# Editing an antibody Fv against a Methylobacterium DUF6894 protein

The target is a DUF6894 domain-containing protein from an unclassified Methylobacterium.

Target sequence: MRFHFDLTDGRTTMSDVKGAEAADLGQAIDQAELVIEELRGAGELLDVDGPWDLLIRDAEGRVLHRMPVVRTD

Starting Fv, with heavy chain (HC) and light chain (LC) each numbered sequentially: VH: EVQLVESGGGVVQPGRSLRLSCAASGFRLIFMSMHWVRQAPGKGPEWVAVIKFVKNKIHSADSVKGRFTISRDNSFNTLYLQMNSLGPEDTAVYYCARQETVEIGDRRVRRLVFWGQGTLVTVSS VL: QSVLTQPPSVSGAPGQRVTISCTGSSSNTGGLDYLHWYQQLPGRAPKLLIFDTNKRPSGVPDRFSGSKSGTSASLAITGLQTEDEAYYYCQSLGYNGISYVFGGGTKVTVL

Predicted starting complex, target first:
């Protein structure tokens, strides 16, 4: 199945148009965790404020899961 | 396993245009701040442009402003540099690079950590 | 104006210590506050060698070290080896805090 990962703060959304193949939502969540770790390791989240979430969407665009990425102080 | 591969360089006449590509693997390029840096023969590197993670904000060096445009394509995990009105001063090896930022005390220190091997652009008559 | 000045070349015998200076304007303290060093082997891309004056990325040997005093920074290579023959560039943030400024480079020759 194809899943898509979006990063959003509620006003701006950066969409992964290509997406990723995973057997089920559980595998898609595992892949999303690797994306979040790469963002944190690269330090890109150091310069952003407010809550950002990673959304996992199916091929029809339905949001199946939401993961917090940046926590506010 | 982060890899960056530039392509699209070549020999062009002054006044012409060229588009460079940088194919990324091992990470999702749209979520990272990405740079182009060039190096003329026998000279130090010269920063060209950045497209930033947050809101795809773009900045360019004054030497290329209005002529070069940095962009990226989500569907192909690829960074681009559109170069218009090329002159001999644009002859260089062009590198793409991925920024990393670390927090040291209260400071945020930006570094260009991952580089491709470059693509040569030669502007000659 | 943000200008980084390096000597064009330095040389040393294997096992010796060499230093490379990087001098910025005294009126441009931003020029040395986020100072990095890159090594460039012939035909290769620059490689980050030292960041934030004196910090080594993982995998860089401890014979490479950096320091800063006033408007001048220095890269030192101890125990010089033949594979250290390369160009070395200092790099800082530009005056606008966005662009990157590189020095003209120093060729290290191993005798």
């Amino acid at each position: 199945m194809r899943f898509h990962f979006d990063l959003t703060d509620g006003r701006t959304t950066m969409s992964d148009v290509k997406g990723a193949e995973a057997a089920d939502l559980g595998q898609a969540i595992d892949q999303a965790e690797l994306v979040i770790e790469e963002l944190r390791g690269a330090g890109e989240l150091l310069d952003v404020d407010g809550p950002w979430d990673l959304l996992i969407r199916d091929a029809e665009g339905r949001v199946l899961h939401r993961m917090p990425v940046v926590r506010t102080d | 396993e982060v890899q960056l591969v530039e392509s699209g360089g070549g020999v062009v006449q002054p006044g012409r245009s060229l588009r460079l590509s940088c194919a990324a693997s091992g990470f999702r390029l749209i979520f990272m701040s990405m740079h182009w840096v060039r190096q003329a023969p026998g000279k130090g590197p010269e920063w060209v442009a950045v497209i930033k993670f947050v809101k795809n904000k773009i900045h360019s060096a004054d030497s290329v402003k209005g002529r070069f445009t940095i962009s990226r394509d989500n569907s192909f995990n690829t960074l681009y540099l559109q170069m218009n009105s090329l002159g001999p001063e644009d002859t260089a090896v062009y590198y793409c690079a991925r920024q990393e930022t670390v927090e040291i005390g209260d400071r945020r220190v930006r570094r260009l950590v991952f580089w491709g091997q470059g693509t040569l652009v030669t502007v000659s008559s | 104006q943000s200008v980084l000045t390096q000597p064009p070349s330095v040389s040393g015998a294997p096992g010796q210590r060499v230093t490379i200076s990087c001098t910025g304007s005294s009126s441009n303290t931003g020029g040395l506050d986020y100072l990095h060093w890159y090594q460039q082997l012939p035909g290769r891309a620059p490689k980050l060698l030292i960041f934030d004056t004196n910090k080594r990325p993982s995998g860089v040997p401890d014979r490479f070290s950096g320091s800063k005093s006033g408007t001048s920074a220095s890269l030192a290579i101890t125990g010089l080896q033949t594979e250290d023959e390369a160009y070395y560039y200092c790099q800082s943030l530009g005056y606008n805090g966005i662009s990157y400024v590189f020095g003209g480079g120093t060729k290290v020759t191993v005798l």

All structures and effects on binding described here are computed predictions, not measurements.

## The HC loops and the target's hydrophobic patch

The first variant combines HC Arg28Tyr, Phe53Lys and Glu100Lys, and is predicted to be harmful. In the starting design, HC Arg28 in CDR-H1 forms a salt bridge with target Asp16 and lies against Phe5 and Val35. HC Phe53 in CDR-H2 covers target Leu7, Met14, Glu44 and Val48, while HC Glu100 in CDR-H3 touches target Ala42. The variant cannot be placed reliably, so its contacts are unknown, and no single edit can be blamed. The starting design remains the running best.

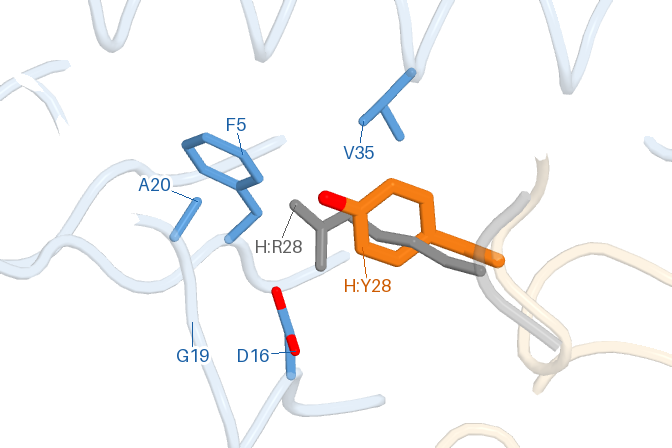
HC Arg28Tyr overlaid on the earlier pose near target Phe5, Asp16 and Val35, with the old side chain gray, the new one orange and target residues blue. Each close-up shows one of several predicted models, with close polar atoms joined by dashes; the text counts only contacts that most of the models share.

With HC Met32Arg alone, the modelled interface deteriorates. The CDR-H1 methionine rests against target Glu38 and Ala42, on a helix. Arginine might seem a natural partner for that glutamate, but no dependable pose emerges. One inference is that this partly nonpolar site prefers an uncharged side chain. The edit is dropped.

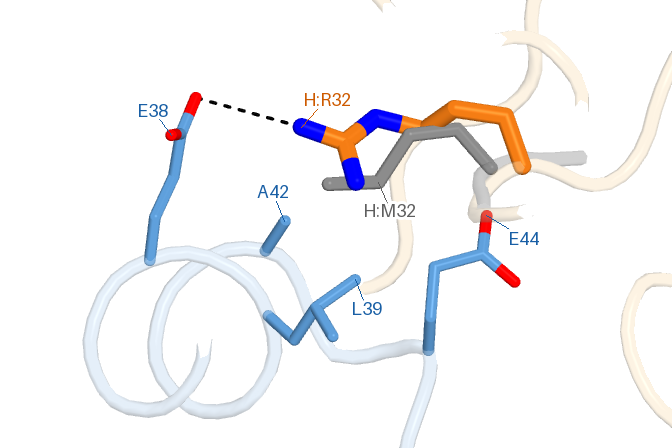
HC Met32Arg beside target Glu38, Leu39, Ala42 and Glu44.

Pairing HC Phe53Trp with Arg108Leu is predicted to be helpful. Tryptophan keeps the phenylalanine's partners and also reaches target Leu45 and Trp52. It hydrogen-bonds to both the backbone and side chain of target Glu44, and its ring offers a donor that phenylalanine lacks. In CDR-H3, HC Leu108 gives up the arginine's hydrogen bond to the target Leu46 backbone, but still touches that residue and adds Asp47. Either edit could account for the gain, and both enter the running best.

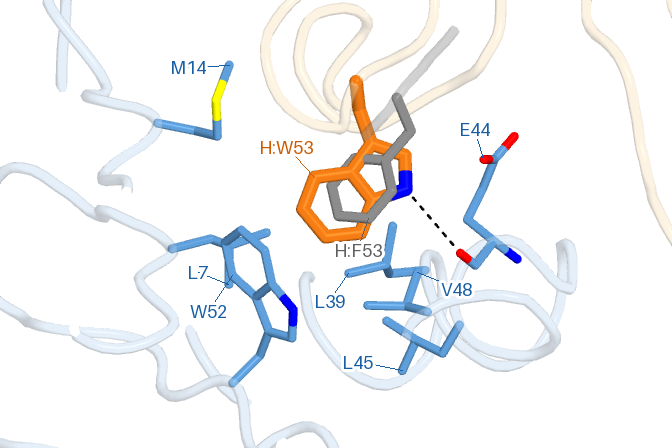
HC Phe53Trp among target Leu7, Met14, Glu44, Leu45, Val48 and Trp52.

## CDR-H3 at the end of the target helix

HC Glu100Lys and Glu103Arg come next, and the modelled interface improves. HC Lys100 touches target Ala42 just as the glutamate does, while position 103 trades contact with target Leu46 for a hydrogen bond to its backbone. Swapping acids for bases plausibly suits a target surface bearing Glu38, Glu44 and Asp47, although neither new residue forms a salt bridge. Both edits are carried forward, their separate effects unknown.

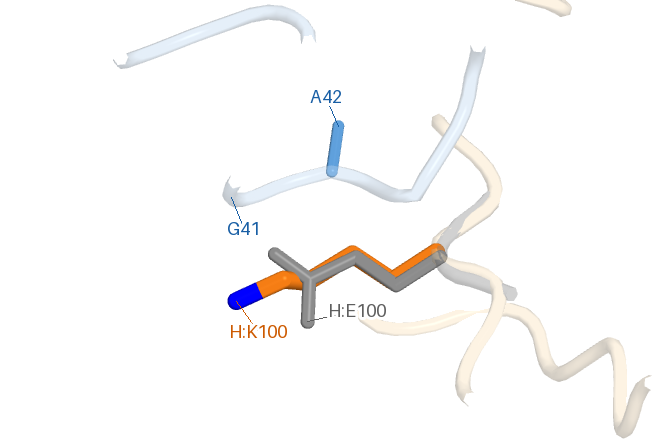
HC Glu100Lys next to target Gly41 and Ala42.

The single edit HC Thr101Ile is predicted to be helpful. Both residues make a backbone-to-backbone hydrogen bond with target Ala42 and touch Gly43, but isoleucine also reaches Glu44 and Leu46. The larger, nonpolar side chain probably fits this target loop more fully. Elsewhere, HC Ile30 gains contact with target Ser15 and HC Gln99 hydrogen-bonds to target Glu44, while HC Trp53 and Arg103 lose their hydrogen bonds to the target backbone. The isoleucine joins the running best.

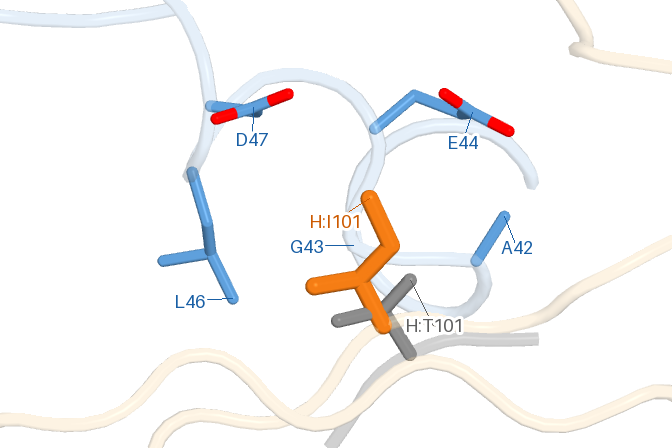
HC Thr101Ile along target Ala42, Gly43, Glu44, Leu46 and Asp47.

## The target's acidic loop

With HC Met32Tyr, Trp53Lys and Gln99Arg together, the modelled interface improves. HC Tyr32 gives up the methionine's contacts with target Glu38 and Ala42, stays against Leu39, hydrogen-bonds to that residue's backbone and touches Glu44. HC Lys53 loses the tryptophan's contacts with target Leu7, Val48 and Trp52, but forms salt bridges with Glu44 and Asp47 and a hydrogen bond to the Glu44 backbone. HC Arg99 replaces the glutamine's hydrogen bond with salt bridges to the same two acids.

The unedited HC Arg110 now also pairs with target Asp47, while HC Ile30 leaves target Met14 and Ser15. A cluster of positive charge around the acidic loop appears to outweigh the lost hydrophobic contact, though no edit is isolated. HC Lys53 also occurs in the unsuccessful first variant, so its value may depend on its neighbours. All three edits pass into the running best.

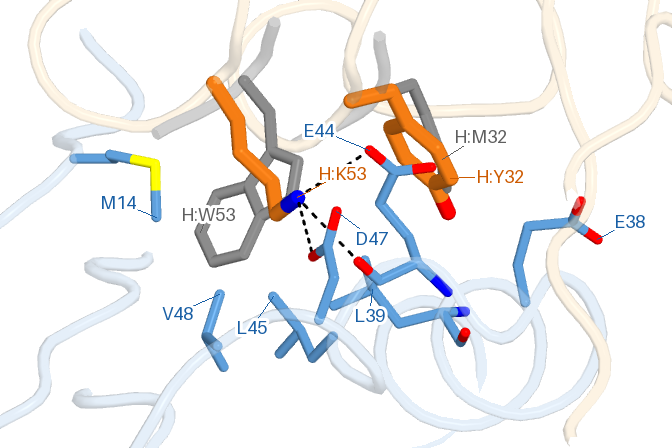
HC Trp53Lys and Met32Tyr with target Met14, Glu38, Leu39, Glu44, Leu45 and Asp47.

## Side-chain fit in CDR-H1 and CDR-H3

Combining HC Phe31Leu, Arg99Tyr and Leu108Phe is predicted to be very harmful. In the running best, HC Phe31 sits in a hydrophobic patch formed by target Leu7, Met14, Val35 and Leu39. Leucine may fill this patch less well, tyrosine cannot reproduce the salt bridges of HC Arg99, and phenylalanine adds bulk beside target Leu46 and Asp47. Without a reliable pose, these remain possible causes only. None of the edits is kept.

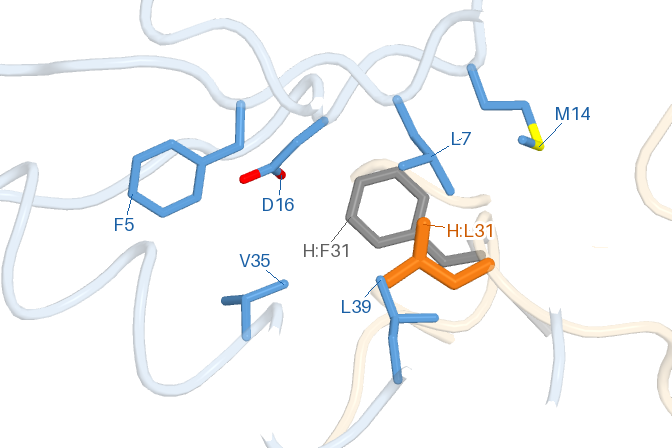
HC Phe31Leu overlaid on the earlier pose among target Leu7, Met14, Val35 and Leu39.

With HC Ile101Phe alone, the modelled interface deteriorates sharply. The isoleucine now lies along target Gly43, Glu44, Leu46 and Asp47, with its backbone bonded to Ala42. The variant's placement is uncertain, but a rigid aromatic ring may be too large for a site where the two backbones come so close. Isoleucine stays.

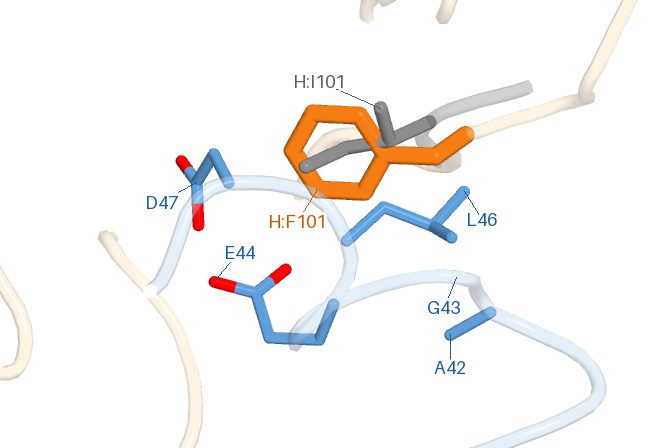
HC Ile101Phe overlaid on the earlier pose beside target Ala42, Gly43, Glu44, Leu46 and Asp47.

HC Tyr32Met together with Leu108His is predicted to be strongly harmful. Methionine touches target Glu38, Leu39, Ala42 and Glu44 but lacks the tyrosine's hydrogen bond to the Leu39 backbone. Histidine keeps contact with target Leu46 and loses Asp47. HC Lys53 also slips away from target Leu45, and HC Ile101 from target Glu44. The missing hydrogen bond and a looser fit along the loop could both contribute. The running best is unchanged.

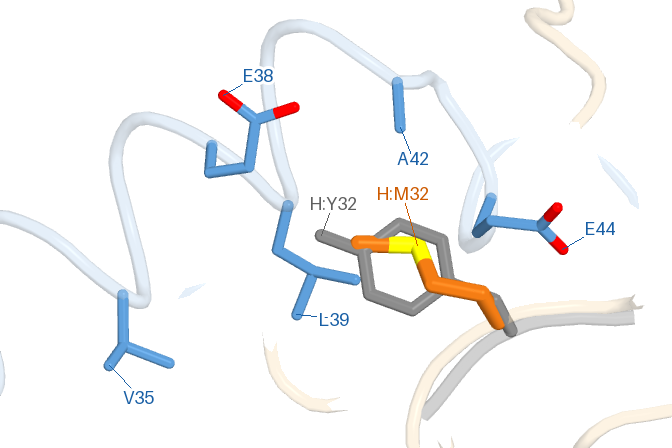
HC Tyr32Met near target Val35, Glu38, Leu39, Ala42 and Glu44.

The next variant carries only HC Ile101Leu, and the modelled interface deteriorates greatly. No trustworthy pose shows whether leucine preserves the bond to target Ala42 or the contacts along the adjoining loop. The two side chains are equal in size and similarly hydrophobic, so shape is the likely issue: isoleucine branches at the beta carbon, and leucine one carbon farther out. The edit is discarded.

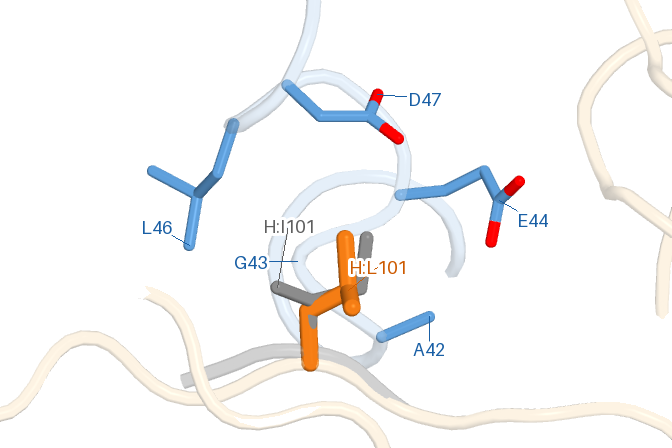
HC Ile101Leu overlaid on the earlier pose with target Ala42, Gly43, Glu44, Leu46 and Asp47.

HC Gly26Lys, Phe31Leu and Leu108Ile are jointly predicted to be very harmful. HC Gly26 only grazes target Glu38, whereas HC Phe31 occupies the hydrophobic patch and HC Leu108 leans on target Leu46 and Asp47. The new contacts cannot be assigned with confidence. Both variants containing HC Phe31Leu fare badly, which suggests that the ring matters, but each carries other edits too. The running best stands.

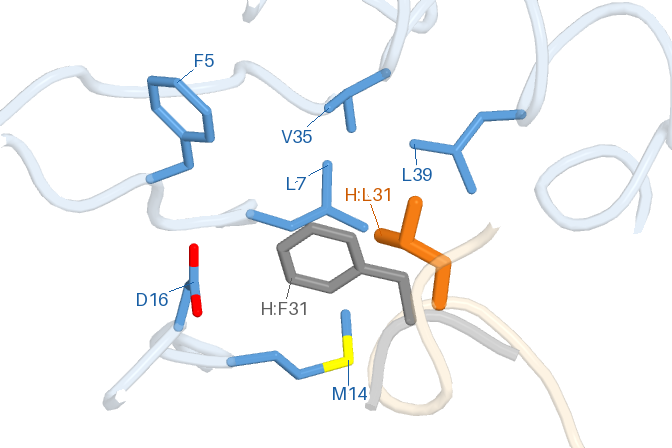
HC Phe31Leu overlaid on the earlier pose near target Phe5, Leu7, Met14, Val35 and Leu39.

When HC Arg28Ser is paired with Ile101Val, the modelled interface deteriorates markedly. Serine makes no lasting contact, so the salt bridge to target Asp16 disappears along with the contacts to Phe5 and Val35. Valine keeps the backbone bond to target Ala42 and still touches Gly43 and Leu46, but no longer reaches Glu44 or Asp47. HC Tyr32 also loses its hydrogen bond to target Leu39. Both replacements seem too short for their sites, though their costs cannot be separated. Neither is kept.

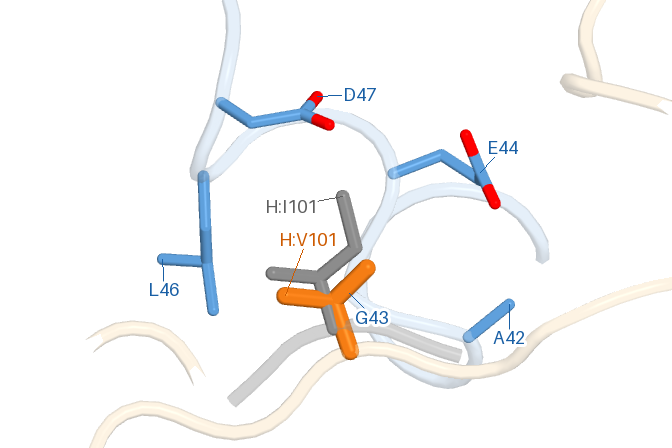
HC Ile101Val beside target Ala42, Gly43, Glu44, Leu46 and Asp47.

A variant with HC Arg28Asn, Phe31Ser and Lys100Arg is predicted to be severely harmful. HC Lys100 only brushes target Gly41 and Ala42, so suspicion falls more on CDR-H1. Asparagine has no charge to pair with target Asp16, and a small polar serine offers little to the hydrophobic patch. This is inference, since the variant has no reliable pose, and the edits are set aside.

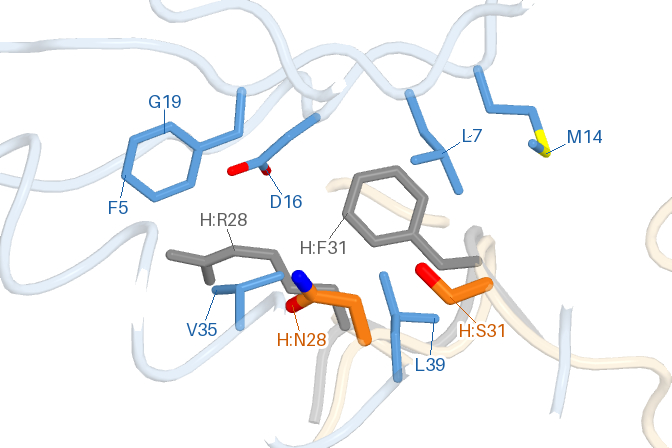
HC Phe31Ser and Arg28Asn overlaid on the earlier pose with target Phe5, Leu7, Met14, Asp16, Val35 and Leu39.

## Salt bridges to target Glu38, Glu44 and Asp47

With HC Arg99Gln and Arg110Lys, the modelled interface deteriorates steeply. In the running best, HC Arg99 pairs with target Glu44 and Asp47, and HC Arg110 with target Asp47. Glutamine removes a charge, while lysine keeps one but lacks arginine's reach and broad hydrogen-bonding group. Either change might disturb the cluster, but the pose is too uncertain to tell. Both arginines stay.

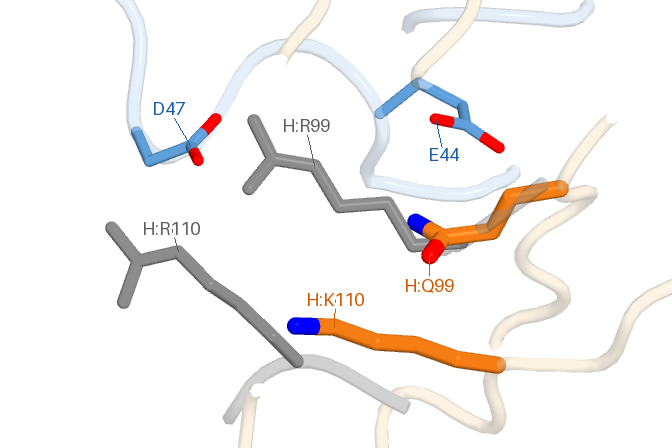
HC Arg99Gln and Arg110Lys near target Glu44 and Asp47.

On its own, HC Arg110Asn is predicted to be very harmful. The arginine's salt bridge to target Asp47 is beyond a short, neutral asparagine, and the variant cannot be positioned with confidence. This single edit shows that the position matters in the model, most plausibly through that charge pair. The running best keeps its arginine.

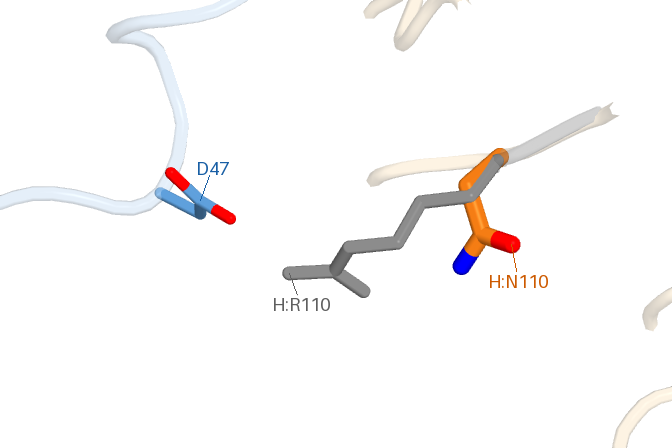
HC Arg110Asn overlaid on the earlier pose beside target Asp47.

HC Lys53Gln, Arg98Tyr and Arg110Lys come together, and the modelled interface deteriorates greatly. The edits remove the charge that HC Lys53 offers target Glu44 and Asp47, remove the one that HC Arg98 offers target Glu38, and reshape another partner of Asp47. Weaker charge pairing is a reasonable explanation, but there is no dependable pose to confirm it or to single out an edit. None is carried forward.

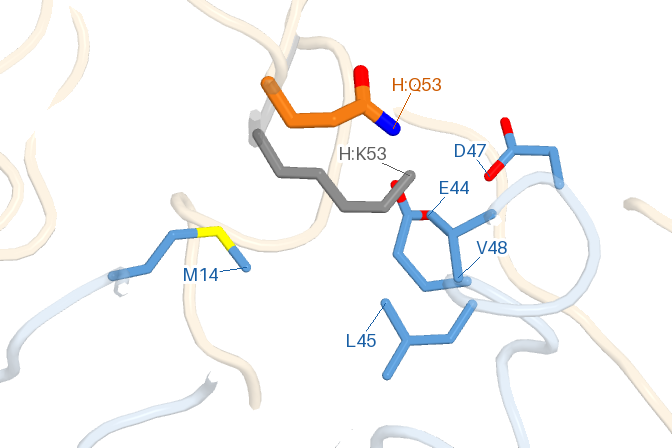
HC Lys53Gln overlaid on the earlier pose among target Met14, Glu44, Leu45, Asp47 and Val48.

## The whole interface

The best design overall is the sixth variant, whose interface is confidently modelled and predicted to be far better than the starting one. Relative to the start, it carries HC Met32Tyr, Phe53Lys, Gln99Arg, Glu100Lys, Thr101Ile, Glu103Arg and Arg108Leu. The LC is unchanged, and the modelled contacts all come from the HC.

Final design: VH: EVQLVESGGGVVQPGRSLRLSCAASGFRLIFYSMHWVRQAPGKGPEWVAVIKKVKNKIHSADSVKGRFTISRDNSFNTLYLQMNSLGPEDTAVYYCARRKIVRIGDRLVRRLVFWGQGTLVTVSS VL: QSVLTQPPSVSGAPGQRVTISCTGSSSNTGGLDYLHWYQQLPGRAPKLLIFDTNKRPSGVPDRFSGSKSGTSASLAITGLQTEDEAYYYCQSLGYNGISYVFGGGTKVTVL

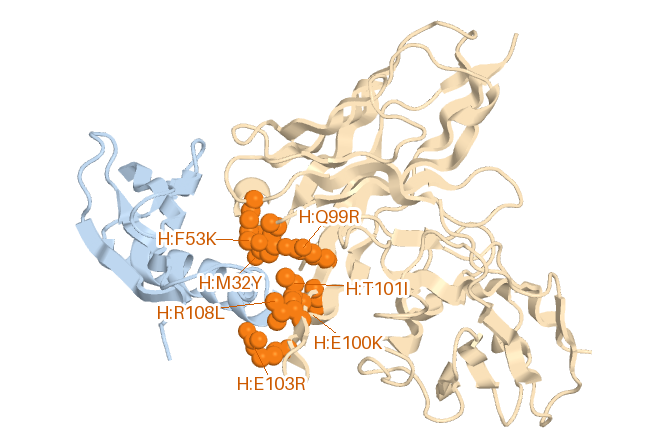
The whole final complex, with the target pale blue, the binder pale orange and side chains that differ from the start shown as orange spheres.

Against this target, the predictions favor long, positively charged side chains facing its acids. HC Lys53 and Arg99 share target Glu44 and Asp47, HC Arg110 joins them at Asp47, HC Arg98 pairs with target Glu38, and HC Arg28 pairs with target Asp16. Of these, only HC Arg110 is tested in isolation.

Beside those charges, the predictions favor closely fitting, uncharged side chains. The clearest case is isoleucine at HC 101, which lines the target loop while its backbone bonds to target Ala42. Combined edits also point to phenylalanine at HC 31 for the hydrophobic patch, tyrosine at HC 32 for the target Leu39 backbone, and leucine at HC 108 against target Leu46 and Asp47.

The predictions argue against neutralizing the salt-bridging residues, shrinking HC 28 or 31, and adding positive charge indiscriminately, as with arginine at HC 32. They also warn against treating hydrophobic residues as interchangeable, since at HC 101 both phenylalanine and the closely related leucine are predicted to be very harmful.